# Nanobody edits against an Acidithiobacillus glutaredoxin domain

A leucine at the end of a helix, approached by all three CDR loops of the starting nanobody, marked this site on a glutaredoxin domain-containing protein from Acidithiobacillus. All structures and binding effects were computed, and none was measured.

Target sequence: MLTVPETDITIYTTPCCTDCEAIKRYLQELGFQYIEQDASLPGVAEALEKHYGFRSVPLTVIGESFFCGTFAEQKPRIDEALSRREL

Starting nanobody, numbered sequentially rather than by an antibody scheme: QVQLQESGGGLVQAGGSLRLSCAASERTLSYYNVGWFRQGPGKEREFAAAISFSGYRTYYADSVKGRFTISRDNDKNTVYLQMNSLKPDDTAVYYCAAGRPGRRRLRDFEKYIQYWGQGTQVTVSS

The two are predicted to dock like this:
């Protein structure tokens, strides 16, 4: 069954990524902790494609949900995913 | 720091309606879960309603379910409590409260409040 870890958020980022920084700042302001993974590293990019089917960043993973795109595109989905922990 | 200011309290007849507002100037509420508590004469302060930072989730005390509605307007940096079908037992000082969501659940809101308002009096006459 789907499990949403209340403590586990992972953000895949690259250096000099404005949207990556926006997502990190947003989560920090909300008081969420997260794990950052550098997707510019070859092993990480390959693992992303193998696991999720693409290599694009920023990639935000919350539980079993994942989102790509700009911060503006991801925000509604991030909000919903963070809110589902109440369910 | 977040400073909360309630408004909209007053005197209303039983069966009437009133809308409370909770605003934070110079600071955004959009990063916070926000809720309302009340303290009636001779009673302990009790939880009434809460809304998540995103607005997707709300949580109500059984005593106000179906009569009170909490909502938020992040563009106006304000949270509202619409109180309908008011009863004399709803007479209380109503307090706005805010806390960061983080890994916390909305139903546990009263356990992680960081900021309180000063309160606004609601009096419901028969």
């Amino acid at each position: 069954m789907l499990t949403v870890p209340e403590t586990d958020i992972t953000i895949y980022t690259t250096p000099c990524c404005t949207d990556c920084e926006a997502i990190k700042r947003y989560l920090q302001e909300l008081g969420f902790q997260y794990i950052e993974q550098d997707a510019s590293l070859p092993g990480v990019a390959e693992a992303l494609e193998k696991h999720y089917g693409f290599r694009s960043v920023p990639l935000t993973v919350i539980g079993e949900s994942f989102f790509c795109g700009t911060f503006a595109e991801q925000k509604p989905r991030i909000d919903e995913a963070l809110s589902r922990r109440e369910l | 720091q977040v400073q909360l200011q309630e408004s909209g309290g007053g005197l209303v007849q039983a069966g009437g309606s009133l809308r409370l507002s909770c605003a934070a100037s110079e600071r955004t509420l959009s990063y916070y879960n926000v809720g309302w508590f009340r303290q009636g004469p001779g009673k302990e302060r009790e939880f009434a309603a809460a809304i998540s930072f995103s607005g997707y989730r709300t949580y109500y005390a059984d005593s106000v379910k179906g009569r009170f509605t909490i909502s938020r307007d992040n563009d106006k940096n304000t949270v509202y409590l619409q109180m309908n079908s008011l009863k004399p037992d709803d007479t209380a000082v109503y307090y706005c409260a805010a806390g960061r969501p983080g890994r916390r659940r909305l139903r546990d809101f009263e356990k992680y409040i960081q900021y309180w308002g000063q309160g606004t009096q609601v009096t419901v006459s028969s």

That leucine, target L30, met binder Y31, F53, P101 and G102. CDR2 also lay against the target's C-terminal helix, from D79 to S83. Each variant was built on and compared with the best design so far, called the reference.

## R27M

Binder R27, in CDR1, had no lasting contact with the target. For the R27M variant, the interface was predicted to bind better, and it became the reference. Methionine made no lasting contact either, so the contacts did not explain the gain.

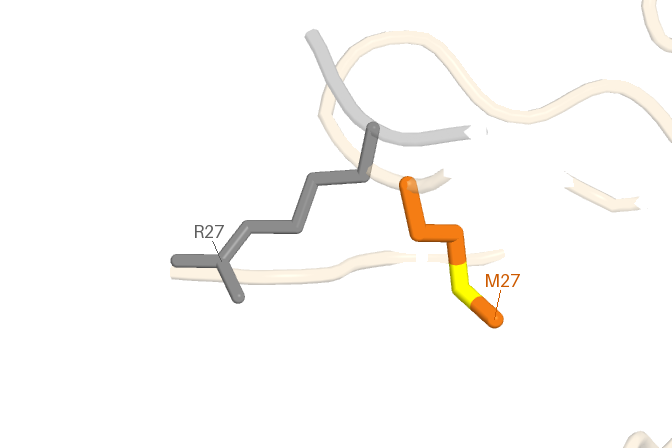
R27M, with no target residue near enough to draw; close-ups show the old side chain gray, the new one orange and target residues blue. Throughout, dashed lines are the polar contacts of just the one model drawn; the discussion ignores those that don't recur across predictions.

## G102N

Binder G102, in CDR3, formed a backbone-to-backbone hydrogen bond with target L30. With G102N applied, predicted binding was sharply reduced. Asparagine kept the bond and added contact with target G31. Glycine can adopt backbone angles that strain other residues, which this loop may have needed.

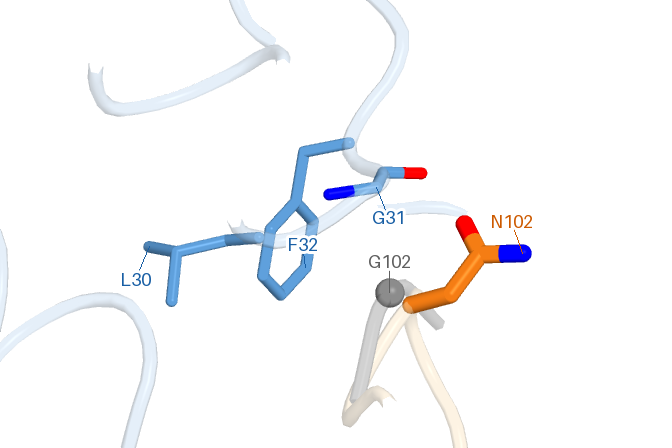
G102N beside target L30, G31 and F32.

## P101S

Binder P101 rested against target L30. For P101S, we expected weaker binding than the reference's. Serine only grazed target L30 and F32. Proline's ring probably supplied both a nonpolar surface for the leucine and stiffness for the loop.

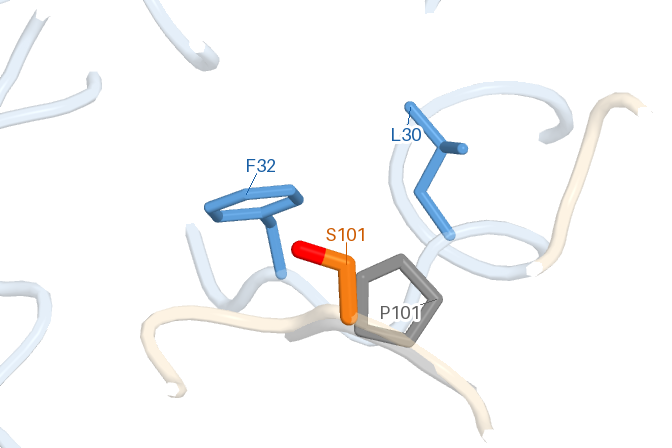
P101S beside target L30 and F32.

## G102A

This edit added just a methyl group to binder G102, the backbone partner of target L30. The variant was predicted to bind far worse. Alanine kept the bond and touched target G31 and F32, while binder R103 gained a hydrogen bond to target Q33. Despite the added contacts, even a small side chain seemed to disturb the loop's fit.

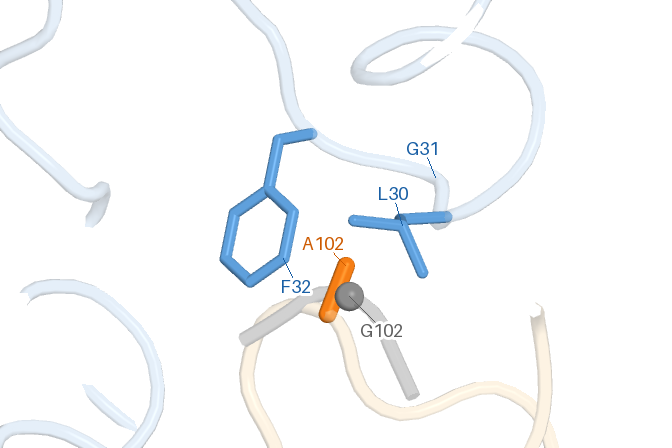
G102A beside target L30, G31 and F32.

## R107F

Binder R107, in CDR3, brushed the target's last residue, L87. With R107F applied, modelled binding was reduced. Phenylalanine found no steady partner. A flexible, positive side chain may have better suited the nearby acidic chain end.

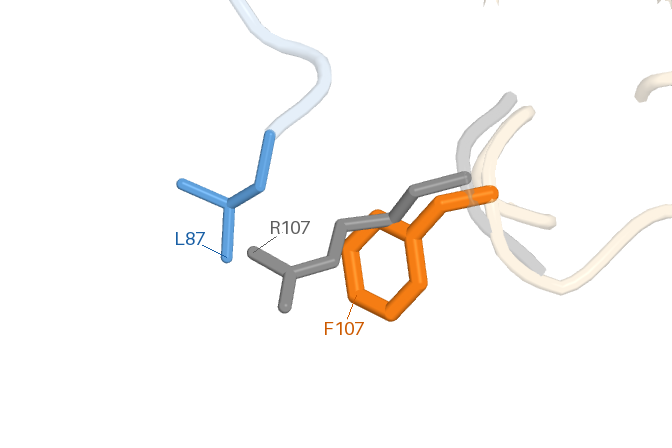
R107F near target L87.

## S54Q/R103G

Binder S54, in CDR2, lay against target D79. R103, in CDR3, sat close to the like charge of target R85 in the reference. We expected this variant to bind more strongly, and both edits were carried forward.

Q54 stayed against target D79 and hydrogen-bonded to its backbone and to E86, while G103 skimmed P5 and F32. Binder R100 gained contact with target L30, L106 met L87, and R107 bonded to the L87 backbone. Glutamine's reach and relief of charge repulsion were both plausible causes, but neither edit was tested alone.

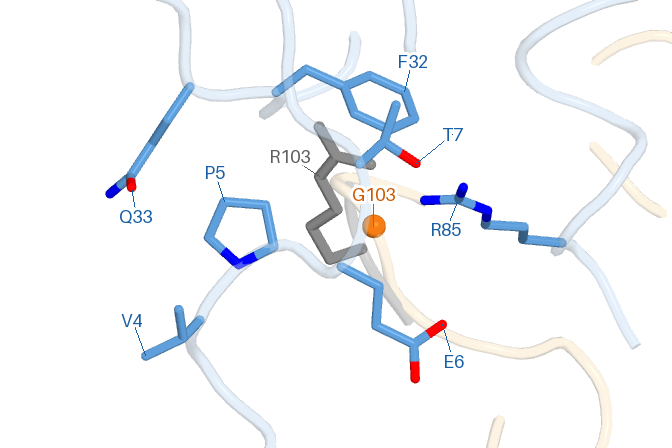
R103G with target V4, P5, E6, T7, F32, Q33 and R85.

## G102N with G103 alongside

Binder G102, still bonded to the target L30 backbone, was changed to asparagine in the new reference. The interface was predicted to bind worse. N102 kept the bond and touched target G31, while binder S52 gained contact with E86 and P101 with F32. A flexible neighbor apparently could not replace glycine at 102 itself.

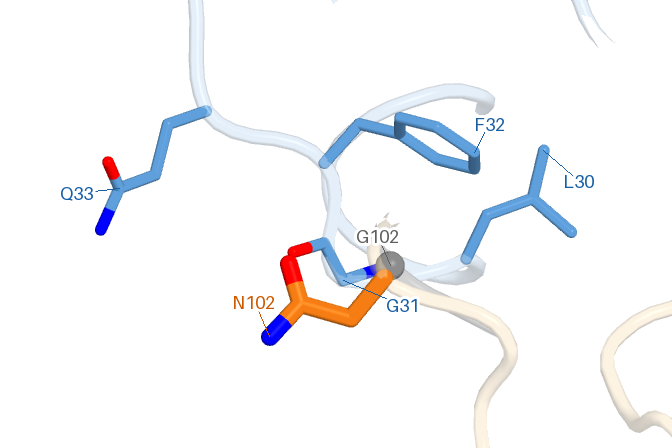
G102N with target L30, G31, F32 and Q33.

## K111S

Binder K111, in CDR3, made only glancing contact with target L2. With K111S applied, predicted binding was enhanced, and this became the reference. Serine touched L2 just as lightly. Binder S52 gained contact with target E86, and P101 with F32, but both contacts had also appeared in the preceding variant, leaving the cause unclear.

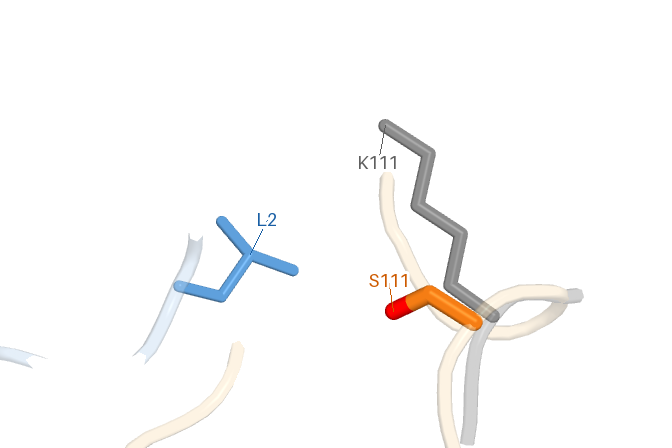
K111S near target L2.

## R105Y

Binder R105, in CDR3, lay along target E86 and L87 and hydrogen-bonded to the L87 backbone. For R105Y, we expected much weaker binding than the reference's. Tyrosine contacted target R85, E86 and L87 but lost the bond. The acidic tail probably favored arginine's charge and hydrogen-bond donors over an aromatic ring.

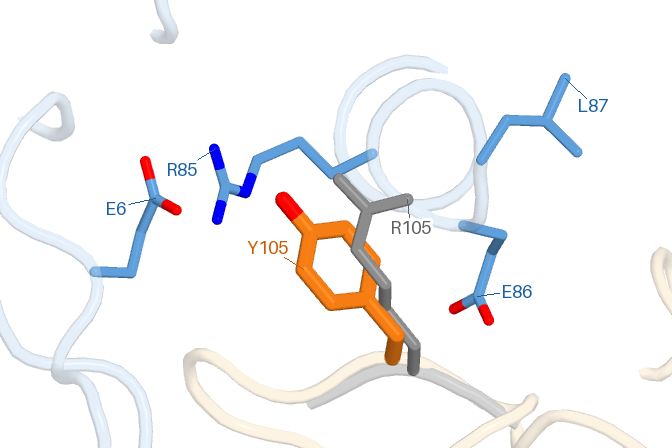
R105Y with target E6, R85, E86 and L87.

## S52Y

Binder S52, in CDR2, sat against target E86 and hydrogen-bonded to it. The S52Y variant was predicted to bind far worse. It could not be placed reliably on the target, so its contacts were unknown. Tyrosine was probably too bulky for the space serine occupied.

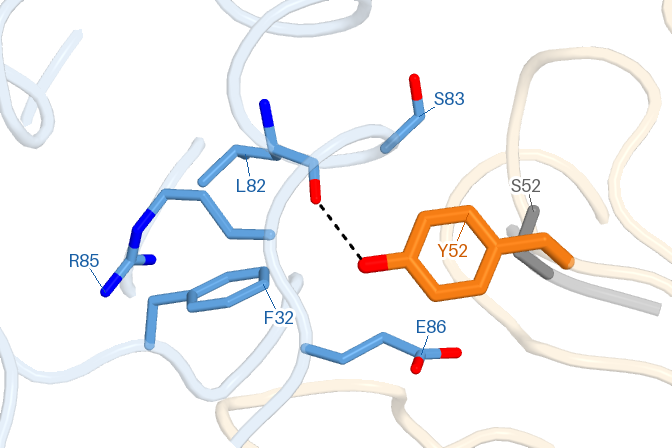
S52Y with target F32, L82, S83, R85 and E86.

## Y31E/R105T

Binder Y31, in CDR1, covered target Y26, E29 and L30, while R105 held E86 and L87. With both edits applied, predicted binding fell steeply, and no dependable binding geometry emerged. Glutamate may have repelled target E29, and threonine lacked arginine's reach and charge, but their effects could not be separated.

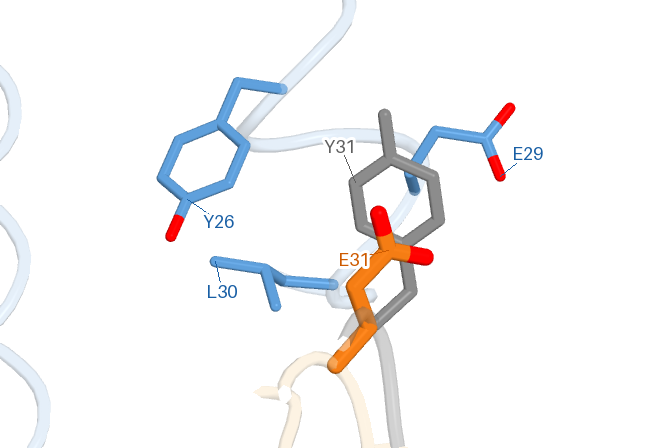
Y31E with target Y26, E29 and L30.

## T58M/G102L

Binder T58, in CDR2, lightly touched target L87, and G102 bonded to the L30 backbone. We expected this variant to bind much more weakly than the reference. Its placement was uncertain. Earlier results at 102 made leucine the likelier cause, although T58M was never tested alone.

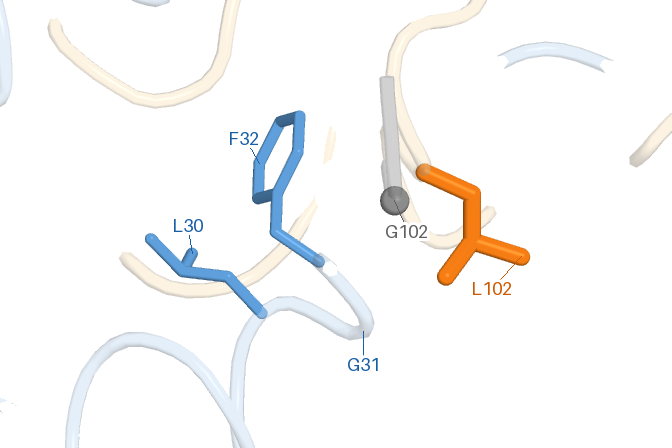
G102L beside target L30, G31 and F32.

## R100E/R105K

Binder R100, in CDR3, formed a salt bridge with target E29 and a hydrogen bond to its backbone. R105 lay along E86 and L87. This variant was predicted to bind far worse, with no trustworthy arrangement of the complex. Glutamate likely repelled E29, and lysine kept the charge at 105 with fewer hydrogen-bond donors. Either edit could have contributed.

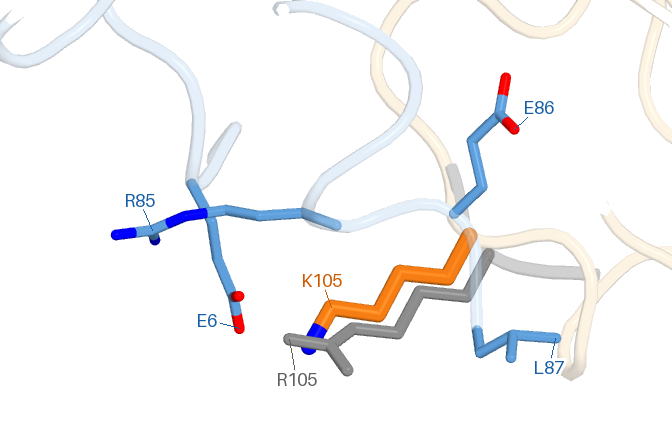
R105K, laid onto the earlier design's pose, with target E6, R85, E86 and L87.

## G103K

Binder G103 just brushed target F32. With G103K applied, modelled binding was greatly reduced. Lysine touched target P5 and bonded to the backbones of P5 and E6, and binder Q54 met S83. However, the S52 contact and Q54 bond with target E86 were lost, as was the P101 contact with F32. Like the original arginine, a long positive side chain near target R85 may have unsettled the interface.

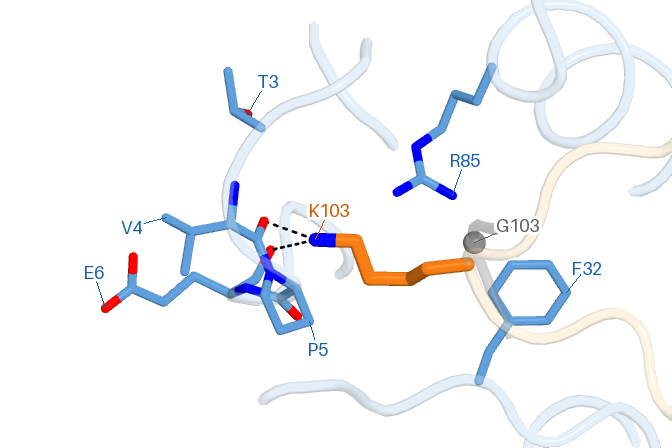
G103K with target T3, V4, P5, E6, F32 and R85.

## R100H

Binder R100 engaged both the side chain and backbone of target E29. For R100H, we expected far weaker binding than the reference's. Histidine scarcely reached target E29 and L30, and binder S52, Q54 and R57 each lost an interaction with E86. Shorter and mostly uncharged, it probably failed to hold the loop in position.

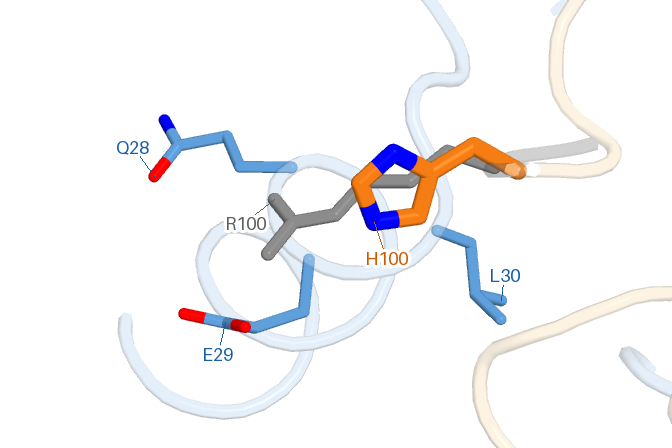
R100H with target Q28, E29 and L30.

## Y31I

Binder Y31 lay across target Y26, E29 and L30. The Y31I variant was predicted to bind about as well as the reference, which stayed in place. Isoleucine kept contact with E29 and L30 but not Y26, and binder R100 lost its salt bridge with E29. Neither interaction therefore seemed indispensable, suggesting that R100 contributed more than charge pairing.

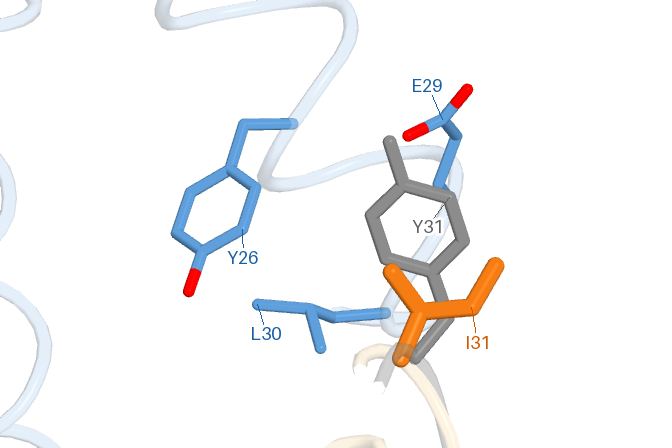
Y31I with target Y26, E29 and L30.

## Y31R

Binder Y31, resting on the same stretch of target helix, was changed to arginine. With Y31R applied, predicted binding was roughly maintained, and the reference was kept. Arginine touched target Y26, E29 and L30 and formed a salt bridge with E29, while binder R100 lost its own. The exchange probably brought little net gain.

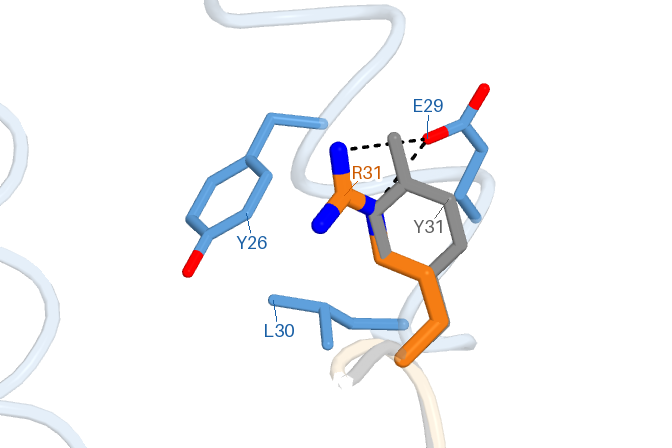
Y31R with target Y26, E29 and L30.

## The resulting design

The best design carried R27M/S54Q/R103G/K111S. It had a confidently modelled interface and was predicted to bind far better than the starting nanobody.

Final sequence: QVQLQESGGGLVQAGGSLRLSCAASEMTLSYYNVGWFRQGPGKEREFAAAISFQGYRTYYADSVKGRFTISRDNDKNTVYLQMNSLKPDDTAVYYCAAGRPGGRRLRDFESYIQYWGQGTQVTVSS

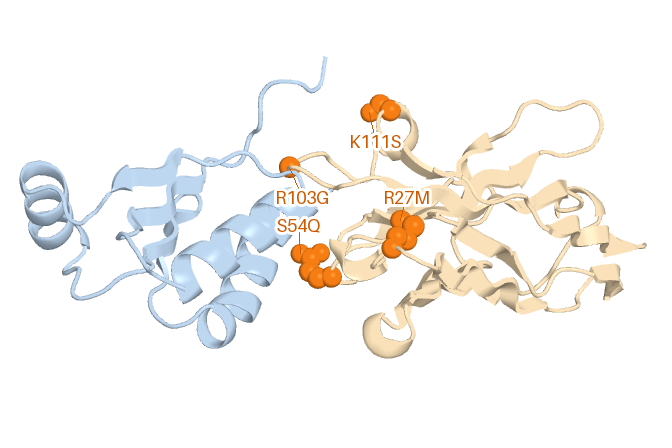
The whole final complex, with the target pale blue, the binder pale orange and side chains that differ from the start as orange spheres.

## What the predictions favored

Around target E29 and L30, the predictions favored binder R100 for reach and hydrogen bonding, P101 for nonpolar contact, and G102 for a close backbone fit. Position 31 accepted tyrosine, isoleucine or arginine, all able to lie against L30. Aromatic F53 and Y56 contacted target L30/L82 and D79/E80/S83 respectively, but were never varied.

At target E86 and L87, the preference was for hydrogen-bond donors: a small serine at binder 52 and arginine at 105 and 107. Binder R57 and L106 added untested contacts there. Q54 bridged target D79 and E86, though its benefit was seen only together with G103. M27 and S111 were favored for reasons the contacts left open.

The predictions argued against any side chain at binder 102, a long positive one at 103, and aromatic rings at 52, 105 or 107. Acidic residues facing target E29 also looked unfavorable, although they appeared only in paired edits.